Mutating a nanobody against a MaoC-like dehydratase domain

The starting design is a 115-residue nanobody (VHH), and its target is the N-terminal of MaoC-like dehydratase domain-containing protein from Alphaproteobacteria, possibly a single domain of it.

Target sequence: MTTTRPYPTLAVGRFDLSGTRDDHVRRMSGAPARTDARAHPIFAFVGALGGLPLPIKDLSTSLGLDFDAGPVLARCRIAVARPLLVDRVYTVTPQIDRIERKPSRRYGHADHLHLEIALDDDTPFTTIALHIIFPAEEAAT

Starting nanobody: QLQLVESGGGLVQAGGSMRLSCAASRNSRINNIGWHRQAPGKQRELVAKILFDNPAYADSVKGRFTISRDNTKNTVYLQMNSLKVEDTAVYYCAAYLRFSPYEYWGQGTQVTVSS

Numbering runs sequentially along each chain and does not follow an antibody scheme. The structures and binding effects described here are all computed, and it would take experiments to confirm them.

The nanobody sits across several target strands and the loops beside them. In CDR2, its L51 rests on target T93, A118 and F125, its F52 covers target T93, Q95, E116 and A118, and its N54 also meets T93. Alongside, binder K49 forms a salt bridge with target D120, while binder D53 pairs with target R5 and hydrogen bonds to Q95.

From CDR1, binder R29 pairs with target D97, and binder N32 lies against target F125. From CDR3, binder Y96 contacts target P124 and F125, binder R98 bridges to target D97 and E116, and binder F99 lies over target R77, A79 and A129. Each round is compared with the baseline, meaning the best design up to that point.

Round 1. Mutating R to H at position 29 is expected to leave the complex with the target about as stable as before. The arginine's salt bridge with target D97 disappears, and the shorter, mostly neutral histidine finds no lasting partner. The bridge seems dispensable, perhaps because binder R98 also pairs with D97. The starting design remains the baseline.

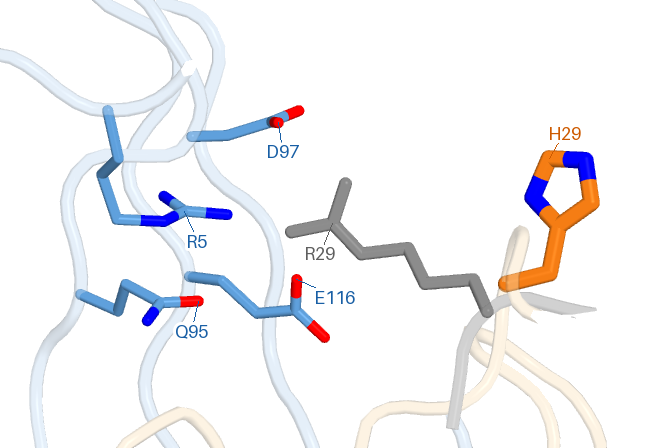
R to H at position 29 near target R5, Q95, D97 and E116, with the old side chain in gray, the new one in orange and target residues in blue. The close-ups each come from a single predicted structure, whose polar contacts are dashed; the description keeps to bonds found in a majority of the models.

Round 2. When L to W at position 51 is introduced into the baseline, predicted binding is greatly weakened. Leucine fits against target T93, A118 and F125, whereas the tryptophan variant cannot be placed reliably on the target. A plausible reading is that the indole is too bulky for this spot against the strands. Leucine stays.

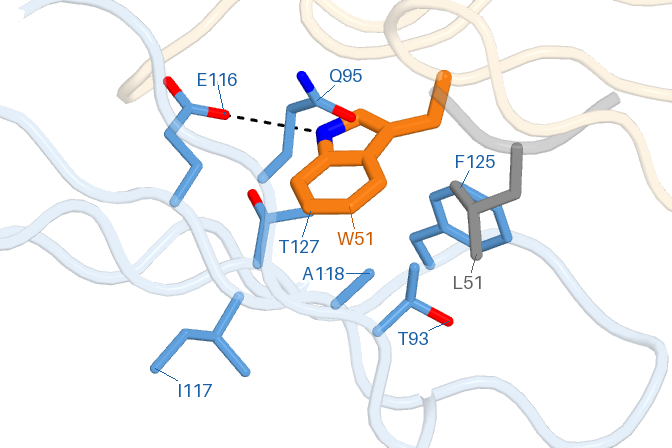
L to W at position 51, with target residues including T93, A118 and F125.

Round 3. For the variant with K to H at position 49, the computed affinity declines sharply. Lysine reaches target D120 with a positive charge on a long, flexible chain. Histidine has less reach and usually no charge, so it probably cannot maintain that salt bridge, although the variant's pose is too uncertain to check. The mutation is dropped.

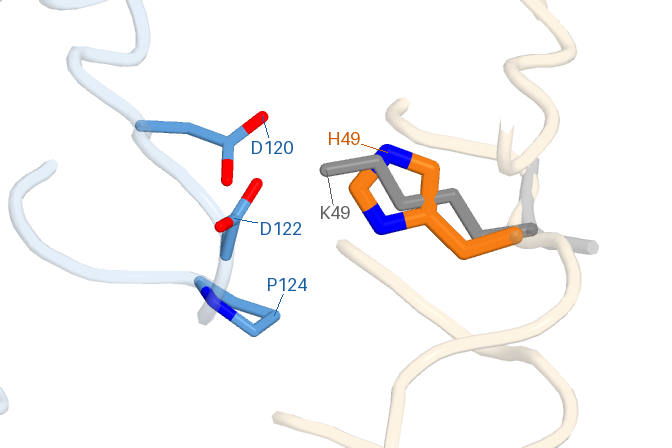
K to H at position 49, with target D120, D122 and P124.

Round 4. After N to Y at position 32 and Y to D at position 102, predicted binding is much stronger. Where the asparagine lay against target F125, the tyrosine rests on target T123 and P124 and hydrogen bonds to the backbone of D122. Tyrosine suits such a loop, offering a ring for the proline and a hydroxyl for the exposed backbone. Binder position 102 has no persistent target contact in either form. That points toward position 32, but this round cannot separate the two mutations. Both enter the new baseline.

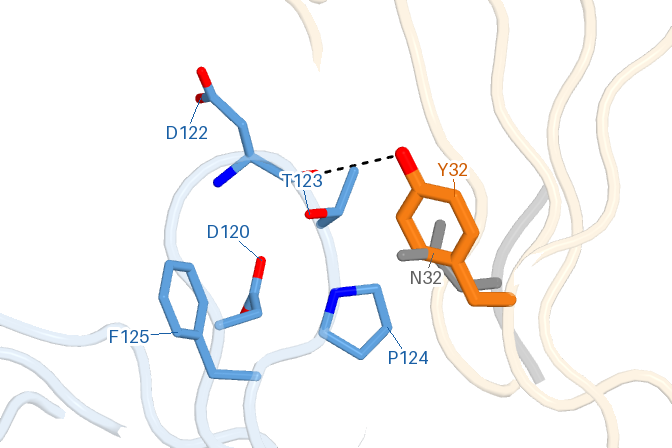
N to Y at position 32, with target D120, D122, T123, P124 and F125.

Round 5. With Y to G at position 32, the binder is predicted to bind more weakly than the baseline. Glycine gives up the contacts with target D122, T123 and P124 and only grazes F125. Elsewhere, binder L51, F52 and Y96 lose contact with target D120, I117 and A81, respectively. Binder Y96 gains a hydrogen bond to target T123 and binder F99 picks up target A79, apparently without making up the loss. Since binder D102 is still present, this supports a contribution from the tyrosine itself, which is kept.

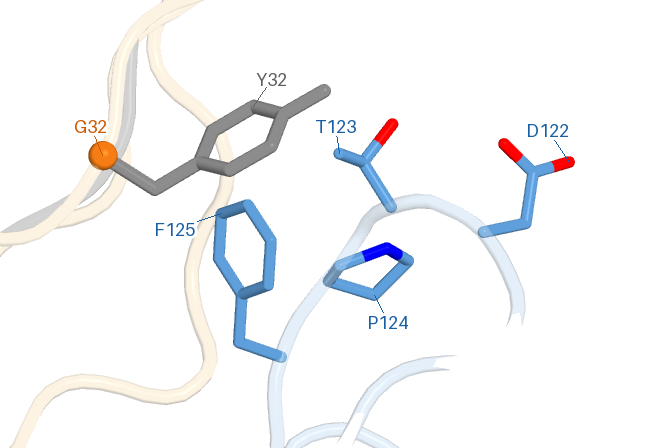
Y to G at position 32, with target D122, T123, P124 and F125.

Round 6. The binder is changed by F to N at position 52 and D to G at position 53, and what follows is a large predicted loss of binding. In the baseline, F52 spans target T93, Q95, E116, I117 and A118, while binder D53 engages target R5 and Q95. The variant has no dependable pose. Removing a broad ring and a charged partner together could account for this, though the share of each is unknown. Neither mutation is kept.

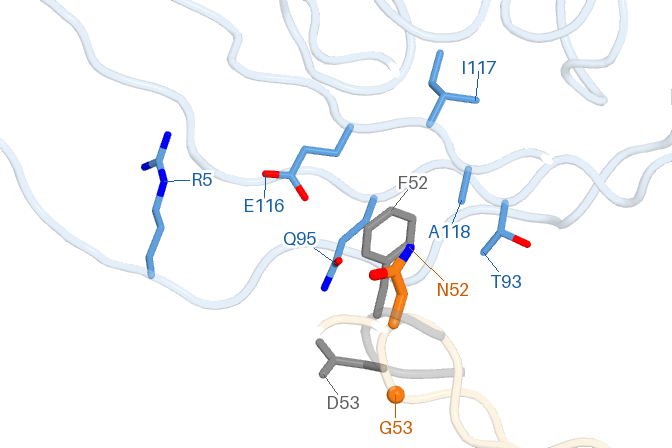
F to N at position 52 and D to G at position 53, with target R5, T93, Q95, E116, I117 and A118.

Round 7. Mutating E to Y at position 103 is expected to weaken the complex. The baseline glutamate forms a salt bridge with R82 in a target loop. Tyrosine settles on target T123 instead, and binder F52 loses touch with target I117. The new packing appears to be worth less than the charge pair it replaces, so the glutamate stays.

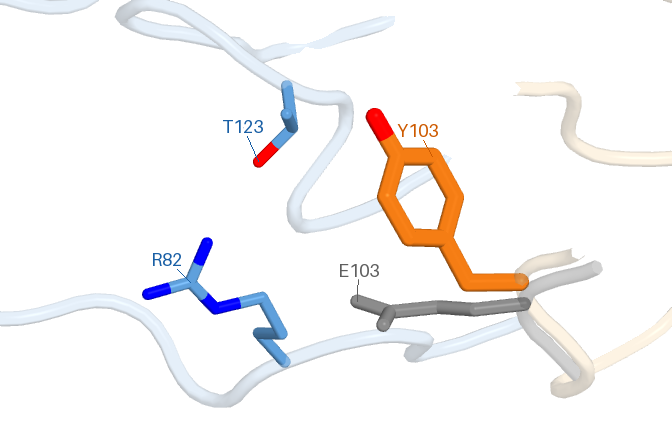
E to Y at position 103, with target R82 and T123.

Round 8. When K to N at position 49 and F to W at position 52 go into the baseline, modelled binding is far weaker. No trustworthy arrangement emerges, so any explanation rests on the old contacts. Neutral asparagine cannot form the salt bridge with target D120, and tryptophan may fit poorly where phenylalanine lies across the target strands. Round 3 suggests that losing the lysine could be enough, leaving the tryptophan's own effect open. The baseline is unchanged.

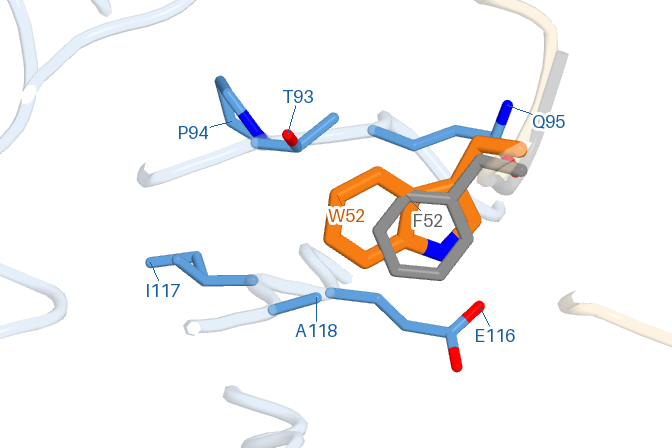
F to W at position 52, with the variant laid onto the earlier design's pose near target T93, Q95, E116, I117 and A118.

Round 9. For the variant with N to L at position 54, the predicted affinity improves. Asparagine sits against target T93, while leucine only brushes T93 and the loop residue V12. A nonpolar side chain may be more comfortable beside a valine and a threonine methyl group, but such light contacts do not really explain the gain. L54 joins Y32 and D102 in the baseline.

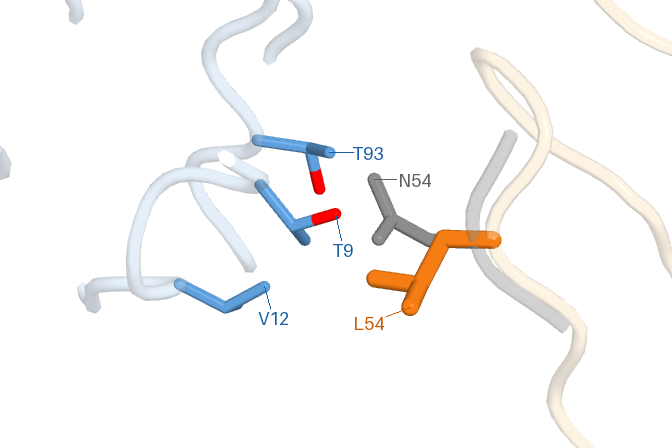
N to L at position 54, with target T9, V12 and T93.

Round 10. After L to V at position 51, computed binding is about the same. Leucine touches target T93, A118 and D120 in this baseline, and the shorter valine keeps only T93. Taken with round 2, this suggests that the position tolerates a slightly smaller aliphatic residue far better than a large aromatic one. With no clear gain, leucine is retained.

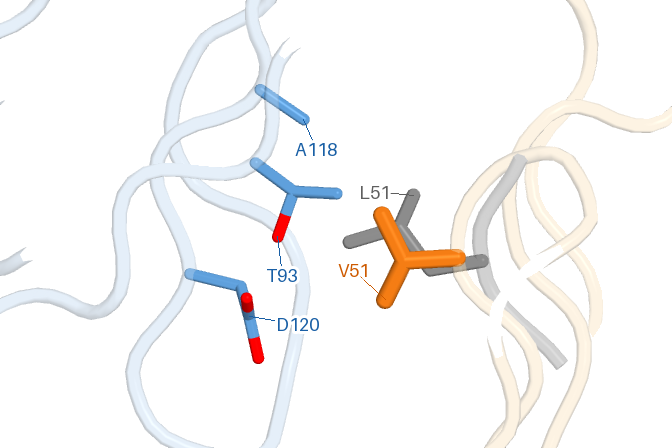
L to V at position 51, with target T93, A118 and D120.

Round 11. With L to H at position 51 and Y to N at position 96, the binder is expected to bind far more weakly than the baseline. L51 had been lying on target T93, A118 and D120, and binder Y96 on the target loop residues A81, T123 and P124. The variant's placement is unresolved. A polar ring at the first site and a missing ring at the second could each disrupt packing, and neither mutation is carried forward.

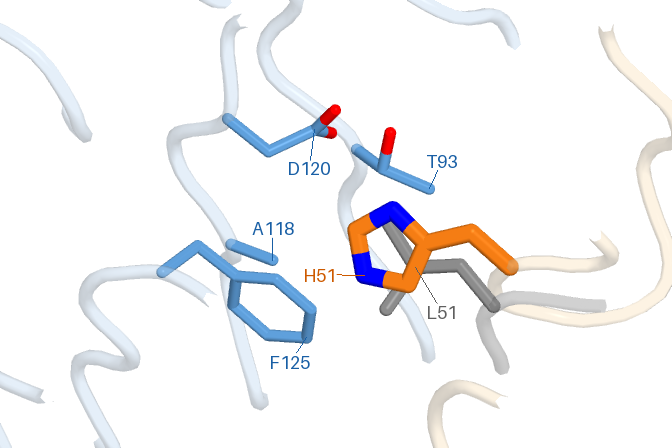
L to H at position 51, with target T93, A118, D120 and F125.

Round 12. The binder is changed by F to S at position 52 and F to L at position 99, and predicted binding is severely impaired. By now F52 has a backbone hydrogen bond to target Q95 as well as its broad packing across the strands. Serine hydrogen bonds to Q95 and touches it, but reaches none of the rest. At position 99, leucine keeps target A129 and loses R77. Binder Y32 and Y96 both gain contact with target F125, while Y32 lets go of target D122 and P124, and Y96 of T123. Shrinking the two side chains seems to unsettle the loop contacts too. Both phenylalanines stay.

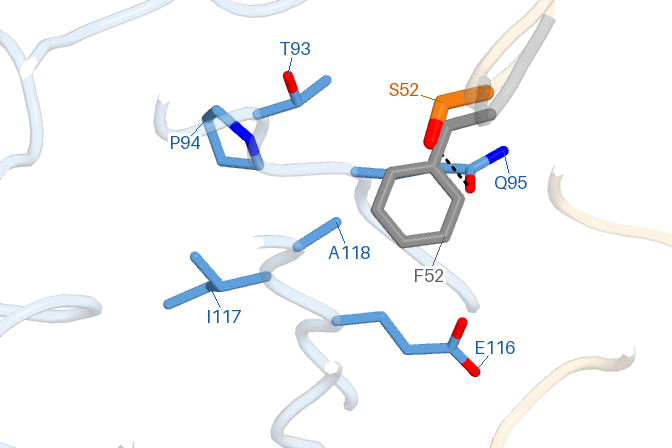
F to S at position 52, with target T93, P94, Q95, E116, I117 and A118.

Round 13. Mutating A to S at position 56 is expected to leave the strength of the complex essentially unchanged. Although the position belongs to CDR2, neither residue makes sustained contact with the target, so the added hydroxyl presumably has nothing there to engage. The baseline keeps alanine.

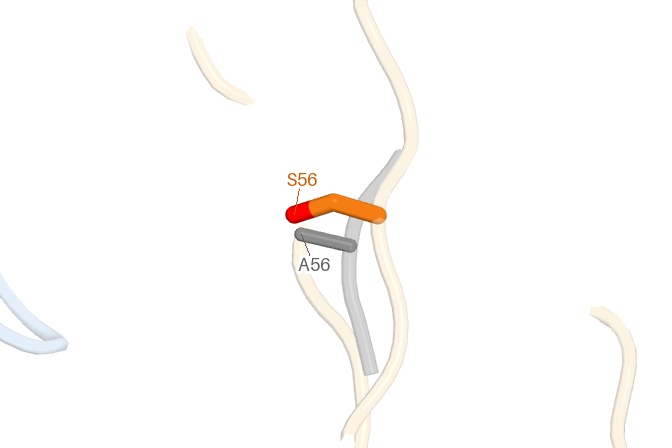
A to S at position 56, with no target residue close enough to be drawn.

Round 14. When K to Y at position 49 and F to D at position 99 are introduced, computed binding is much weaker. The lysine had paired with target D120, and the phenylalanine had covered target R77 and A129. Aspartate might look like a partner for R77, but no convincing binding geometry appears. Losing both a salt bridge and an aromatic surface is the likely cause, and the pair is discarded.

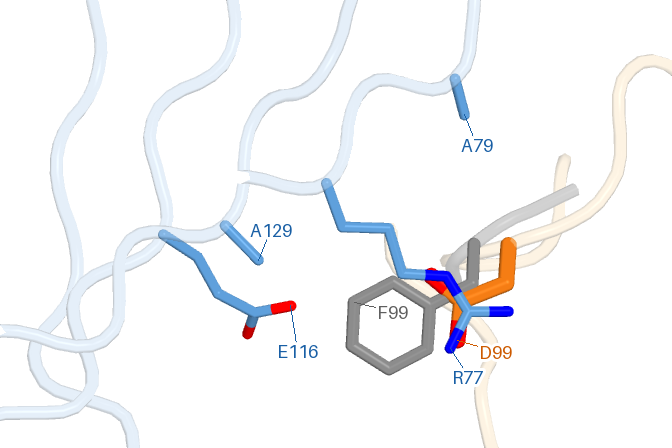
F to D at position 99, with the variant laid onto the earlier design's pose near target R77, A79, E116 and A129.

Round 15. For the variant with Y to N at position 96 and F to H at position 99, the predicted affinity falls steeply. These CDR3 rings cover separate target patches: A81, T123 and P124 for the tyrosine, R77 and A129 for the phenylalanine. Smaller, more polar replacements probably cover them poorly, but the variant cannot be positioned with confidence, and neither mutation is tested alone. The baseline stands.

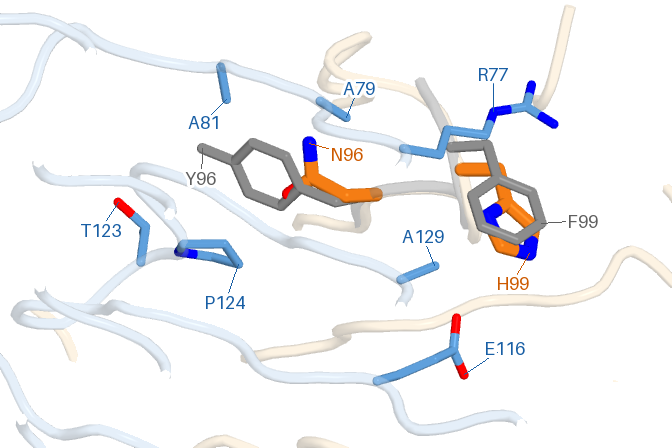
Y to N at position 96 and F to H at position 99, laid onto the earlier design's pose near target R77, A81, T123, P124 and A129.

The best design overall is the one from round 9, carrying N to Y at position 32, N to L at position 54 and Y to D at position 102. It is predicted to bind far better than the starting design, with moderate confidence in the modelled interface.

Final nanobody: QLQLVESGGGLVQAGGSMRLSCAASRNSRINYIGWHRQAPGKQRELVAKILFDLPAYADSVKGRFTISRDNTKNTVYLQMNSLKVEDTAVYYCAAYLRFSPDEYWGQGTQVTVSS

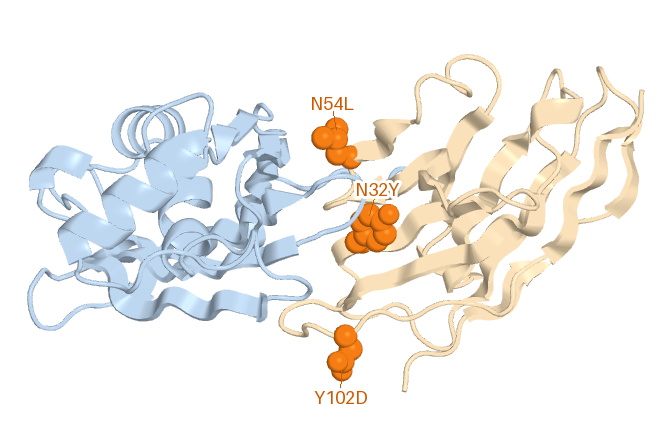
The whole final complex, with the target in pale blue, the binder in pale orange and the side chains that differ from the start as orange spheres.

For this target, the predictions favor aromatic coverage of both strands and loops. Tyrosine at binder position 32 holds the target loop from D122 to P124, with binder Y96 on the same loop and framework L46 against D122. Binder F52 and F99 cover the strands. The case for the rings at 52, 96 and 99 rests on their contacts and on paired mutations, so their individual weights are uncertain. Position 51 does well with a modest aliphatic residue, leucine or valine, and position 54 is predicted to prefer leucine over asparagine.

The predictions also favor particular charge pairs: lysine at binder position 49 for target D120, and glutamate at 103 for target R82. Binder R98 keeps its bridges to target D97 and E116 despite lying near the target's own R98, though it is never mutated. Binder D53 ends with its hydrogen bond to target Q95 but without the R5 bridge, and the substitutions tried at binder positions 29 and 56 matter little. What the predictions argue against is tryptophan at 51, glycine at 32, removing the charge at 49 or 103, and combinations that trade the interface rings for smaller or more polar side chains.